Scientist: A lone tryptophan sits on a helix in the binding site of our target, a plasmid stabilization protein from Bacteroidota.

The target sequence is: MSFQIRFEQGSLLDFQEGMKYYDSISNELAERFHADFWDTIDKIKSNPLHYQKRYRNIRIVFTENFPFGVHYFIENEMIYVLRVLHTKRFFKT

The starting minibinder, 73 residues long, is: MKYKVKILRVYIRDDGNNKVFIFVIFKDEKGEKHYAAKDVSLEEFLSNPDIIKEIAQEGLELKEKGLFMVTTN

A model of the two together, with the target as the first chain:
């Protein structure tokens, strides 16, 4: 049984900001960030219950090549992607 | 279409639940770069040949009116 995925408003905005940042440096970095994000989403979709809960039901999976965490929770076989936050912002704030 | 936009790059991902995640990089008439993300139904994507341009137009409209929103379904 596959989980459906939904992107909450905050995660879409976070992703836009990340893409804007890397695109301002180069097209290649933007392409790599986009790919890395979707590789992370694919990992979540393939085994959404595998990853560690951090607070309440929120789980975080980090992108492999860029310093971002994908924050999500699961409810009724749905994956809700809440935020896509830079690792340093997550730990320092 | 209300605004002239030049599409620079489009990233499209089938997210596997009859939905498509679209990310558009585009320029306005002044040459300024803009970014918009939208998750749309597969039906809307397949039935609307102007969907990419419409996503860019919507993003520019919200920015021009001082509204700061990301559209979700």
């Amino acid at each position: 049984m596959s989980f459906q995925i939904r992107f909450e408003q905050g995660s879409l905005l976070d992703f836009q900001e990340g893409m804007k940042y890397y695109d301002s440096i180069s097209n290649e970095l933007a392409e790599r960030f986009h790919a890395d994000f979707w590789d992370t989403i694919d990992k979540i979709k393939s085994n959404p219950l595998h990853y560690q809960k951090r607070y309440r039901n929120i789980r975080i999976v980090f992108t492999e090549n860029f310093p971002f965490g994908v924050h999500y929770f699961i409810e009724n076989e749905m994956i809700y992607v809440l935020r896509v936050l830079h690792t340093k912002r997550f730990f320092k704030t | 279409m209300k605004y002239k936009v030049k599409i620079l790059r489009v990233y499209i991902r089938d997210d596997g639940n009859n939905k498509v995640f679209i990310f558009v990089i585009f320029k306005d008439e002044k040459g300024e770069k803009h970014y918009a993300a939208k998750d749309v139904s597969l039906e809307e994507f397949l039935s609307n040949p102007d969907i990419i341009k419409e996503i860019a137009q919507e993003g520019l409209e919200l920015k021009e009116k001082g509204l700061f929103m990301v559209t979700t379904n």

How do they meet?

Colleague: The binder lays its strands across a mostly helical surface, where that tryptophan, W38, joins the target's F7, L12, F15 and M19 in a hydrophobic stretch flanked by acidic D23 and D42. All the structures and binding effects here are predicted by a model, with none measured in a laboratory.

Scientist: What does D39L do, in the binder's third strand?

Colleague: Computed binding stays about level, so the start remains the working design. The aspartate only grazes target F7, and leucine finds no lasting partner, so its greasier side chain apparently goes unused.

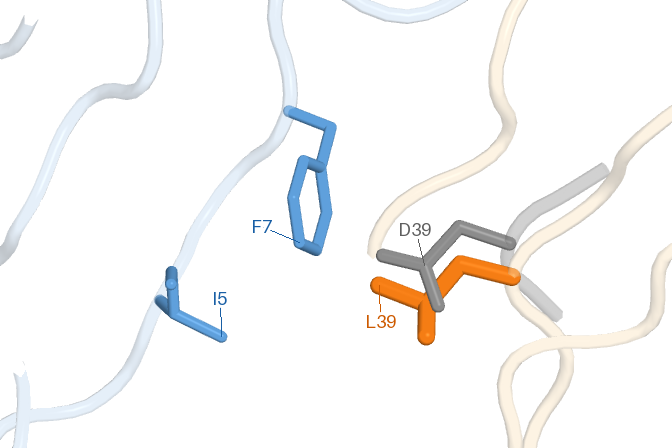
D39L near target I5 and F7, with the old side chain gray, the new one orange and target residues blue. Each close-up shows one of several predicted models, with close polar atoms joined by dashes; the text follows the consensus of the predictions, so the two can differ.

Scientist: And F23W, in the second strand?

Colleague: That design is less likely to bind, by the model. The phenylalanine rests against target F15, Q16 and M19. With tryptophan, the binder cannot be placed reliably, so crowding by the larger ring is only a guess.

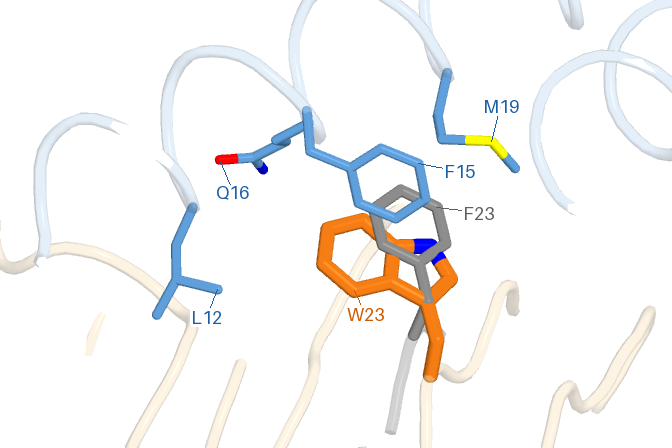
F23W with target L12, F15, Q16 and M19.

Scientist: What about A37L, in the third strand?

Colleague: Computed binding goes up sharply, and this becomes the working design. Alanine touches target Q16 and makes a backbone hydrogen bond to it. Leucine reaches target L12 and F15 instead, probably burying hydrophobic surface that a methyl group cannot cover. Binder Y35 picks up a backbone hydrogen bond to Q16, while binder N17 leaves target Q4.

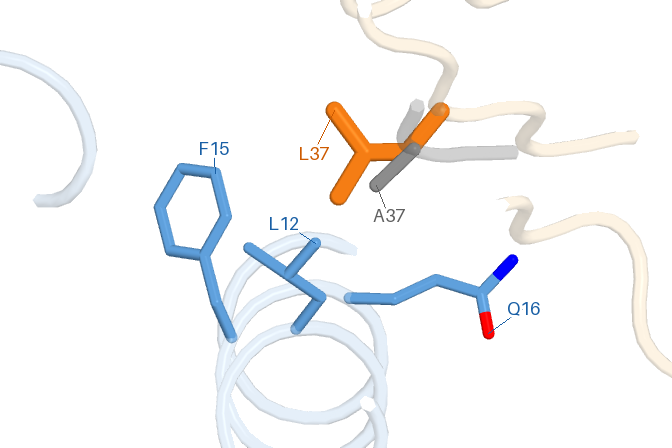
A37L with target L12, F15 and Q16.

Scientist: On that background, how does D39I fare?

Colleague: It makes little computed difference and is not kept. Isoleucine meets target L12, where aspartate has no stable contact, and binder N17 returns to target Q4. Added contacts need not bring a predicted gain.

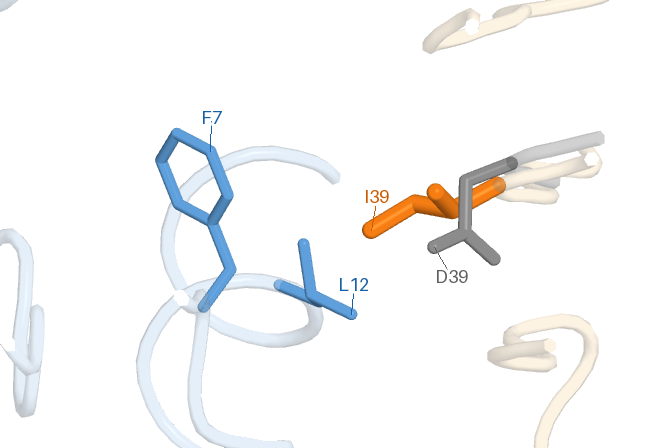
D39I beside target F7 and L12.

Scientist: What happens with Y35E, also in the third strand?

Colleague: It is computed to be strongly unfavorable. Tyrosine lies against target K20 and D23 and hydrogen bonds to D23. Glutamate keeps K20 and the backbone bond to target Q16, but loses D23, whose negative charge may repel it. Binder Y11 gains a bond to D23, while binder F23 slips off target F15.

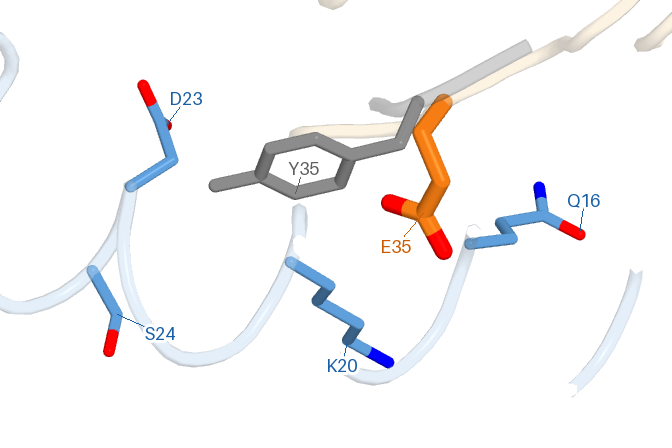
Y35E among target Q16, K20, D23 and S24.

Scientist: And R9H/F23Y, across the first two strands?

Colleague: Computed binding falls steeply. Histidine keeps arginine's contact with target N27 and adds a hydrogen bond. Tyrosine keeps phenylalanine's neighbors and bonds to the backbone of target Q16, though binder L37 loses target F15. These contacts hardly explain so large a drop, and neither change can be blamed alone.

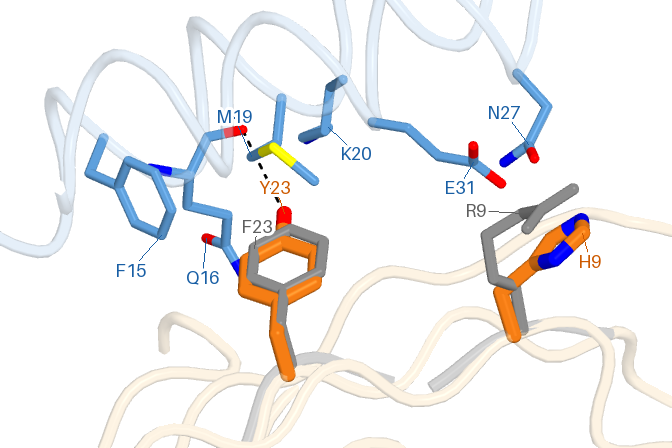
R9H/F23Y with target F15, Q16, M19, K20, N27 and E31.

Scientist: What does F68P do, in a binder loop?

Colleague: It is computed to be favorable and joins A37L in the working design. Both phenylalanine and proline touch target L13, so the contacts offer no explanation. Proline restricts the backbone and might steady the loop.

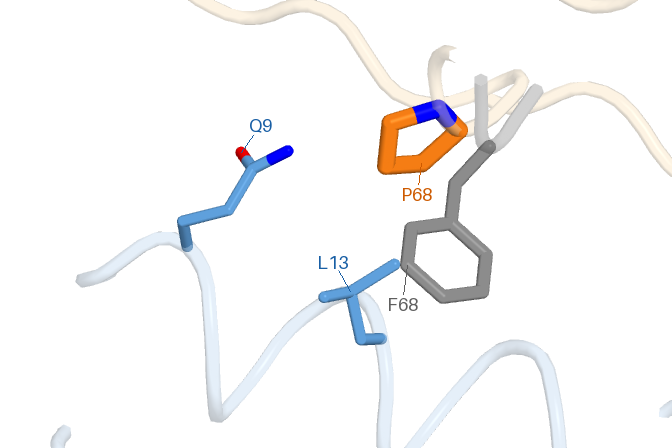
F68P near target Q9 and L13.

Scientist: How about I12N/R13W, in the first strand?

Colleague: By the model, that design is far less likely to bind. Isoleucine only skims target H34, whereas asparagine bonds to the backbone of target I5. Arginine lies against target W38 and forms a salt bridge with D42, whereas tryptophan merely brushes target Q4 and K45. The binder shifts, its R9 abandoning target D23 and N27 for W38 and D42. That suggests this patch suits arginine, though the two changes are not separated.

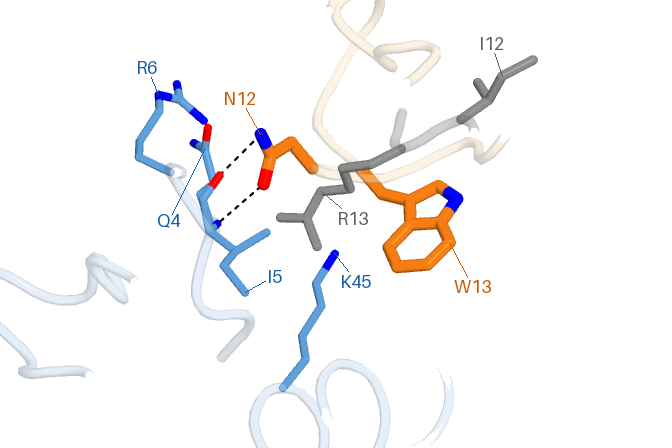
I12N/R13W near target Q4, I5, R6 and K45, with the old binder laid onto the new pose.

Scientist: And I12Y by itself?

Colleague: Computed binding goes down. Tyrosine, like isoleucine, scarcely reaches target H34. Elsewhere, binder D15 loses its salt bridge to target K45 and binder N17 gains a hydrogen bond to target Q4, so the cost may be indirect.

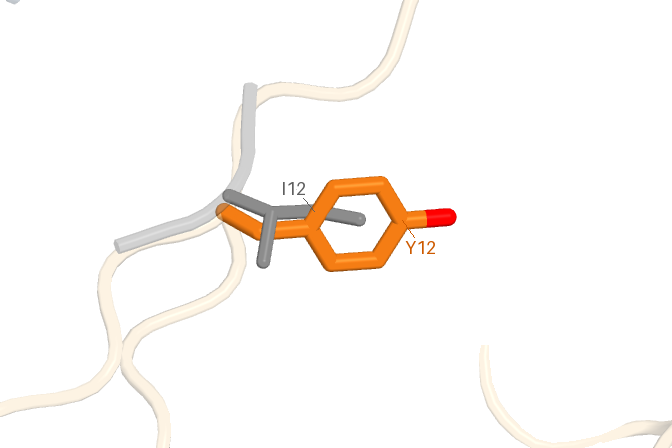
I12Y, with no target residue close enough to be drawn.

Scientist: What comes of K33R, in the third strand?

Colleague: The prediction is essentially unchanged, and lysine stays. Either side chain forms a salt bridge with target D23, suggesting that the two positive groups are interchangeable here.

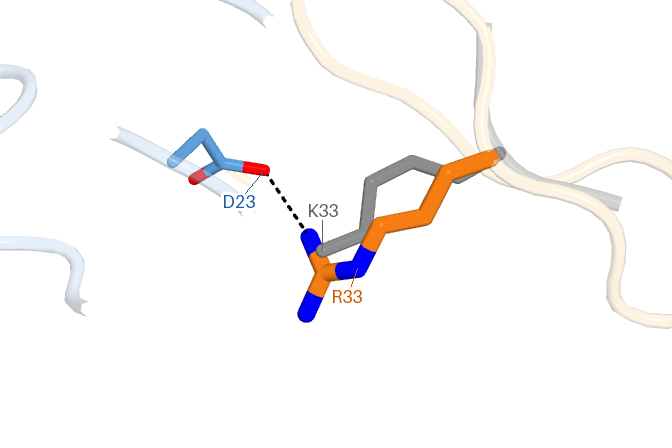
K33R beside target D23.

Scientist: What about F21I/F23S, both in the second strand?

Colleague: The pair is computed to be unfavorable. Isoleucine retains the contacts with target F7 and W38, but serine only grazes target F15, giving up Q16 and M19. Lost hydrophobic cover is a plausible cause, although neither change appears alone. Binder V70 and T72 gain contacts with target Q9, and the bridge from binder D15 to target K45 disappears.

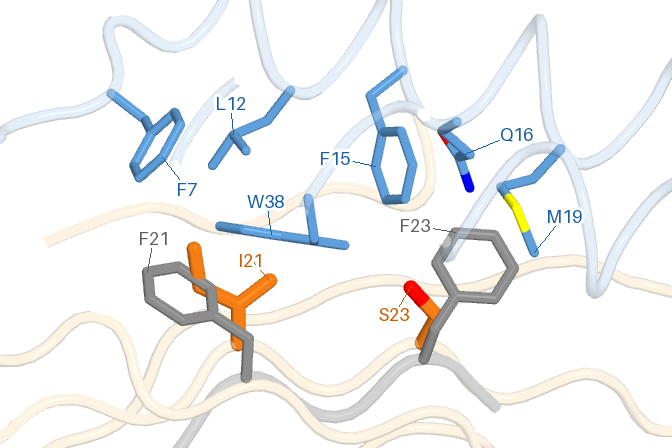
F21I/F23S with target F7, L12, F15, Q16, M19 and W38.

Scientist: Further along that strand, what does I25W do?

Colleague: Computed binding drops a long way. Isoleucine sits against target D23, while tryptophan extends to target M19, A30 and E31. Binder R9 loses its salt bridge to D23 and its hydrogen bond to target N27, pairing with E31 instead. The bulky ring seems to displace a useful polar arrangement.

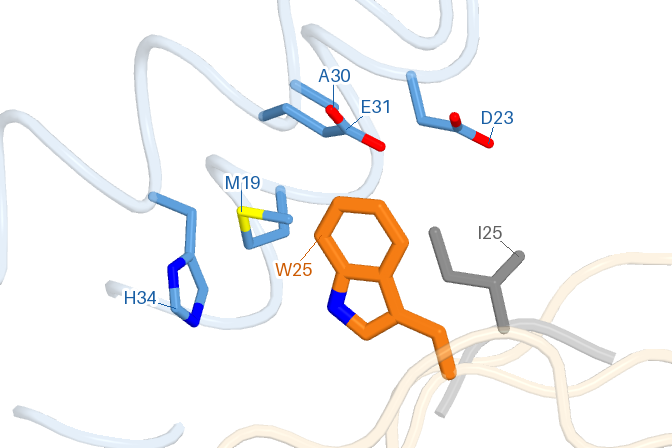
I25W among target M19, D23, A30, E31 and H34.

Scientist: How does the binder take Y35M?

Colleague: It becomes less likely to bind, by the model. Methionine still touches target K20 and D23 and adds M19, but cannot supply tyrosine's hydrogen bond to D23. Binder I25 also loses D23, among other shifts. The retained packing may explain why this costs less than glutamate.

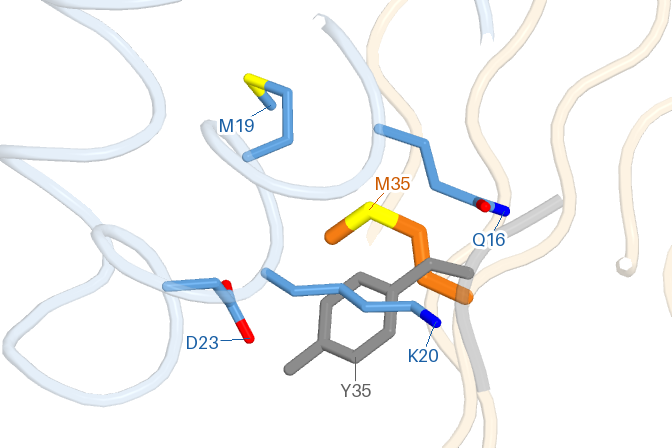
Y35M with target Q16, M19, K20 and D23.

Scientist: And F23R, in the second strand?

Colleague: That is computed to be highly unfavorable. No trustworthy arrangement of the complex emerges, so arginine's contacts are unknown. Phenylalanine covers target F15 and M19, and burying a charge against them would presumably be costly.

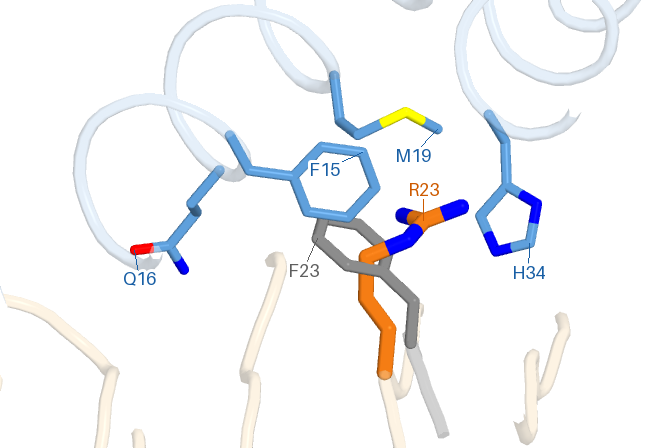
F23R near target F15, Q16, M19 and H34.

Scientist: What does Y35Q give?

Colleague: A large fall in computed binding. Glutamine keeps the backbone bond to target Q16 and bonds to the backbone of target K20, but loses D23. Binder L37 also parts from target F15, and binder D15 from target K45. Since glutamine is neutral, repulsion cannot be the whole story at this position; reaching D23 seems to matter.

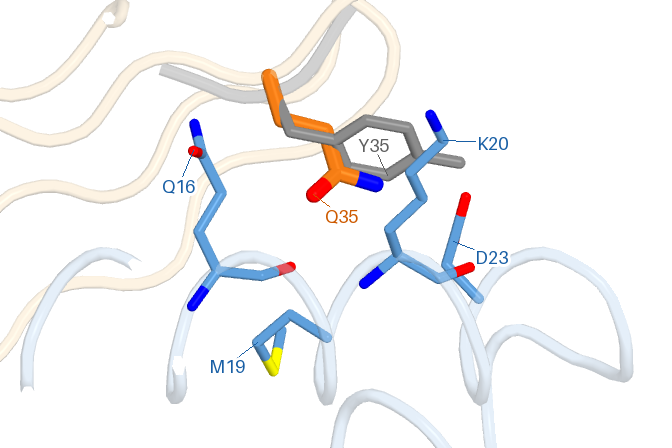
Y35Q beside target Q16, M19, K20 and D23.

Scientist: And R13F/T72F, in the first and fourth strands?

Colleague: Computed binding declines. Binder F13 touches target W38 and D42 but cannot form arginine's salt bridge. Binder F72 keeps threonine's contact with target L12 and adds Q9. The missing charge pair may outweigh the extra packing, though either change could contribute.

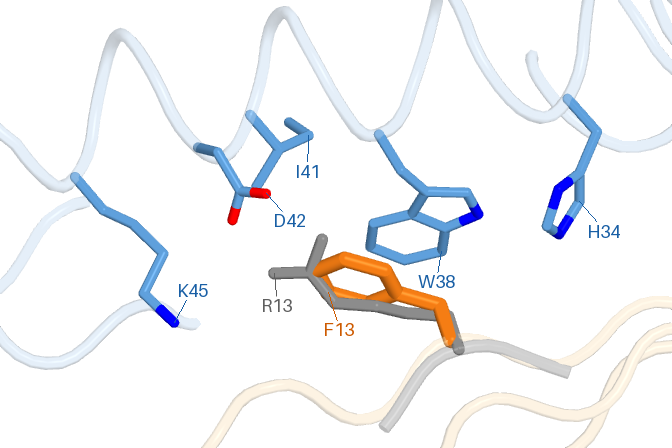
R13F with target H34, W38, I41, D42 and K45.

Scientist: What about F21M/D39I, in the second and third strands?

Colleague: This design is more likely to bind, by the model, and both changes are kept. Methionine holds phenylalanine's contacts with target F7 and W38 and also reaches F15. Isoleucine meets target F7 and L12, where aspartate has no regular partner. Binder N17 regains target Q4, while binder D15 loses its bridge to target K45. D39I alone is neutral in an earlier design, so flexible methionine may help the two fit together, but without F21M alone the credit stays with the pair.

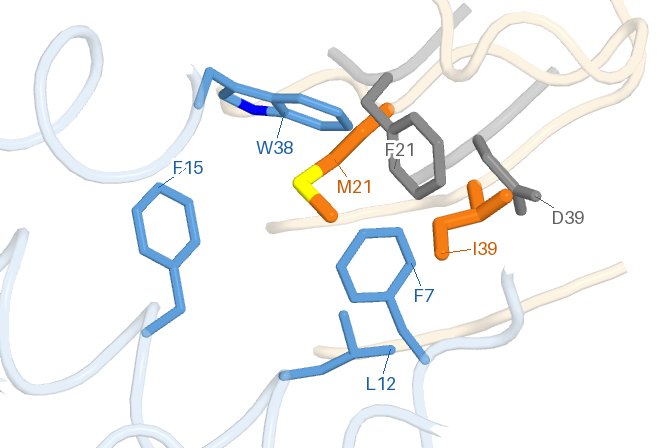
F21M/D39I with target F7, L12, F15 and W38.

Scientist: Which design ranks highest overall?

Colleague: The one carrying F21M/A37L/D39I/F68P. Its computed binding is far above that of the start, and its interface is predicted with confidence.

Its sequence is: MKYKVKILRVYIRDDGNNKVMIFVIFKDEKGEKHYALKIVSLEEFLSNPDIIKEIAQEGLELKEKGLPMVTTN

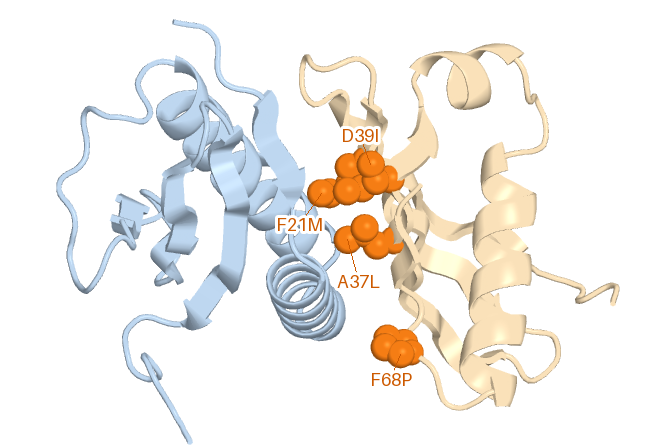
The whole final complex, with the target pale blue, the binder pale orange and side chains that differ from the start as orange spheres.

Scientist: So what does this target want from a binder?

Colleague: The predictions favor a sheet that covers target F7, L12, F15 and W38 with nonpolar side chains. Leucine at binder position 37 has the clearest support, with methionine at 21 and isoleucine at 39 favored together, and proline in the loop at 68. Binder position 23 does best with phenylalanine against target F15 and M19.

Around that center, they favor tyrosine at binder position 35, both touching and hydrogen bonding to target D23. Positive side chains face the target's acids: arginine at 9 and lysine or arginine at 33 toward D23, and arginine at 13 toward D42, although the evidence for 9 and 13 is indirect or comes from paired changes.

On the binder, the predictions argue against tryptophan at 23 or 25, arginine at 23, tyrosine at 12, and replacements at 35 that surrender the bond to target D23. Extra bulk appears useful where it reaches open hydrophobic surface while leaving the polar contacts around D23 and D42 in place.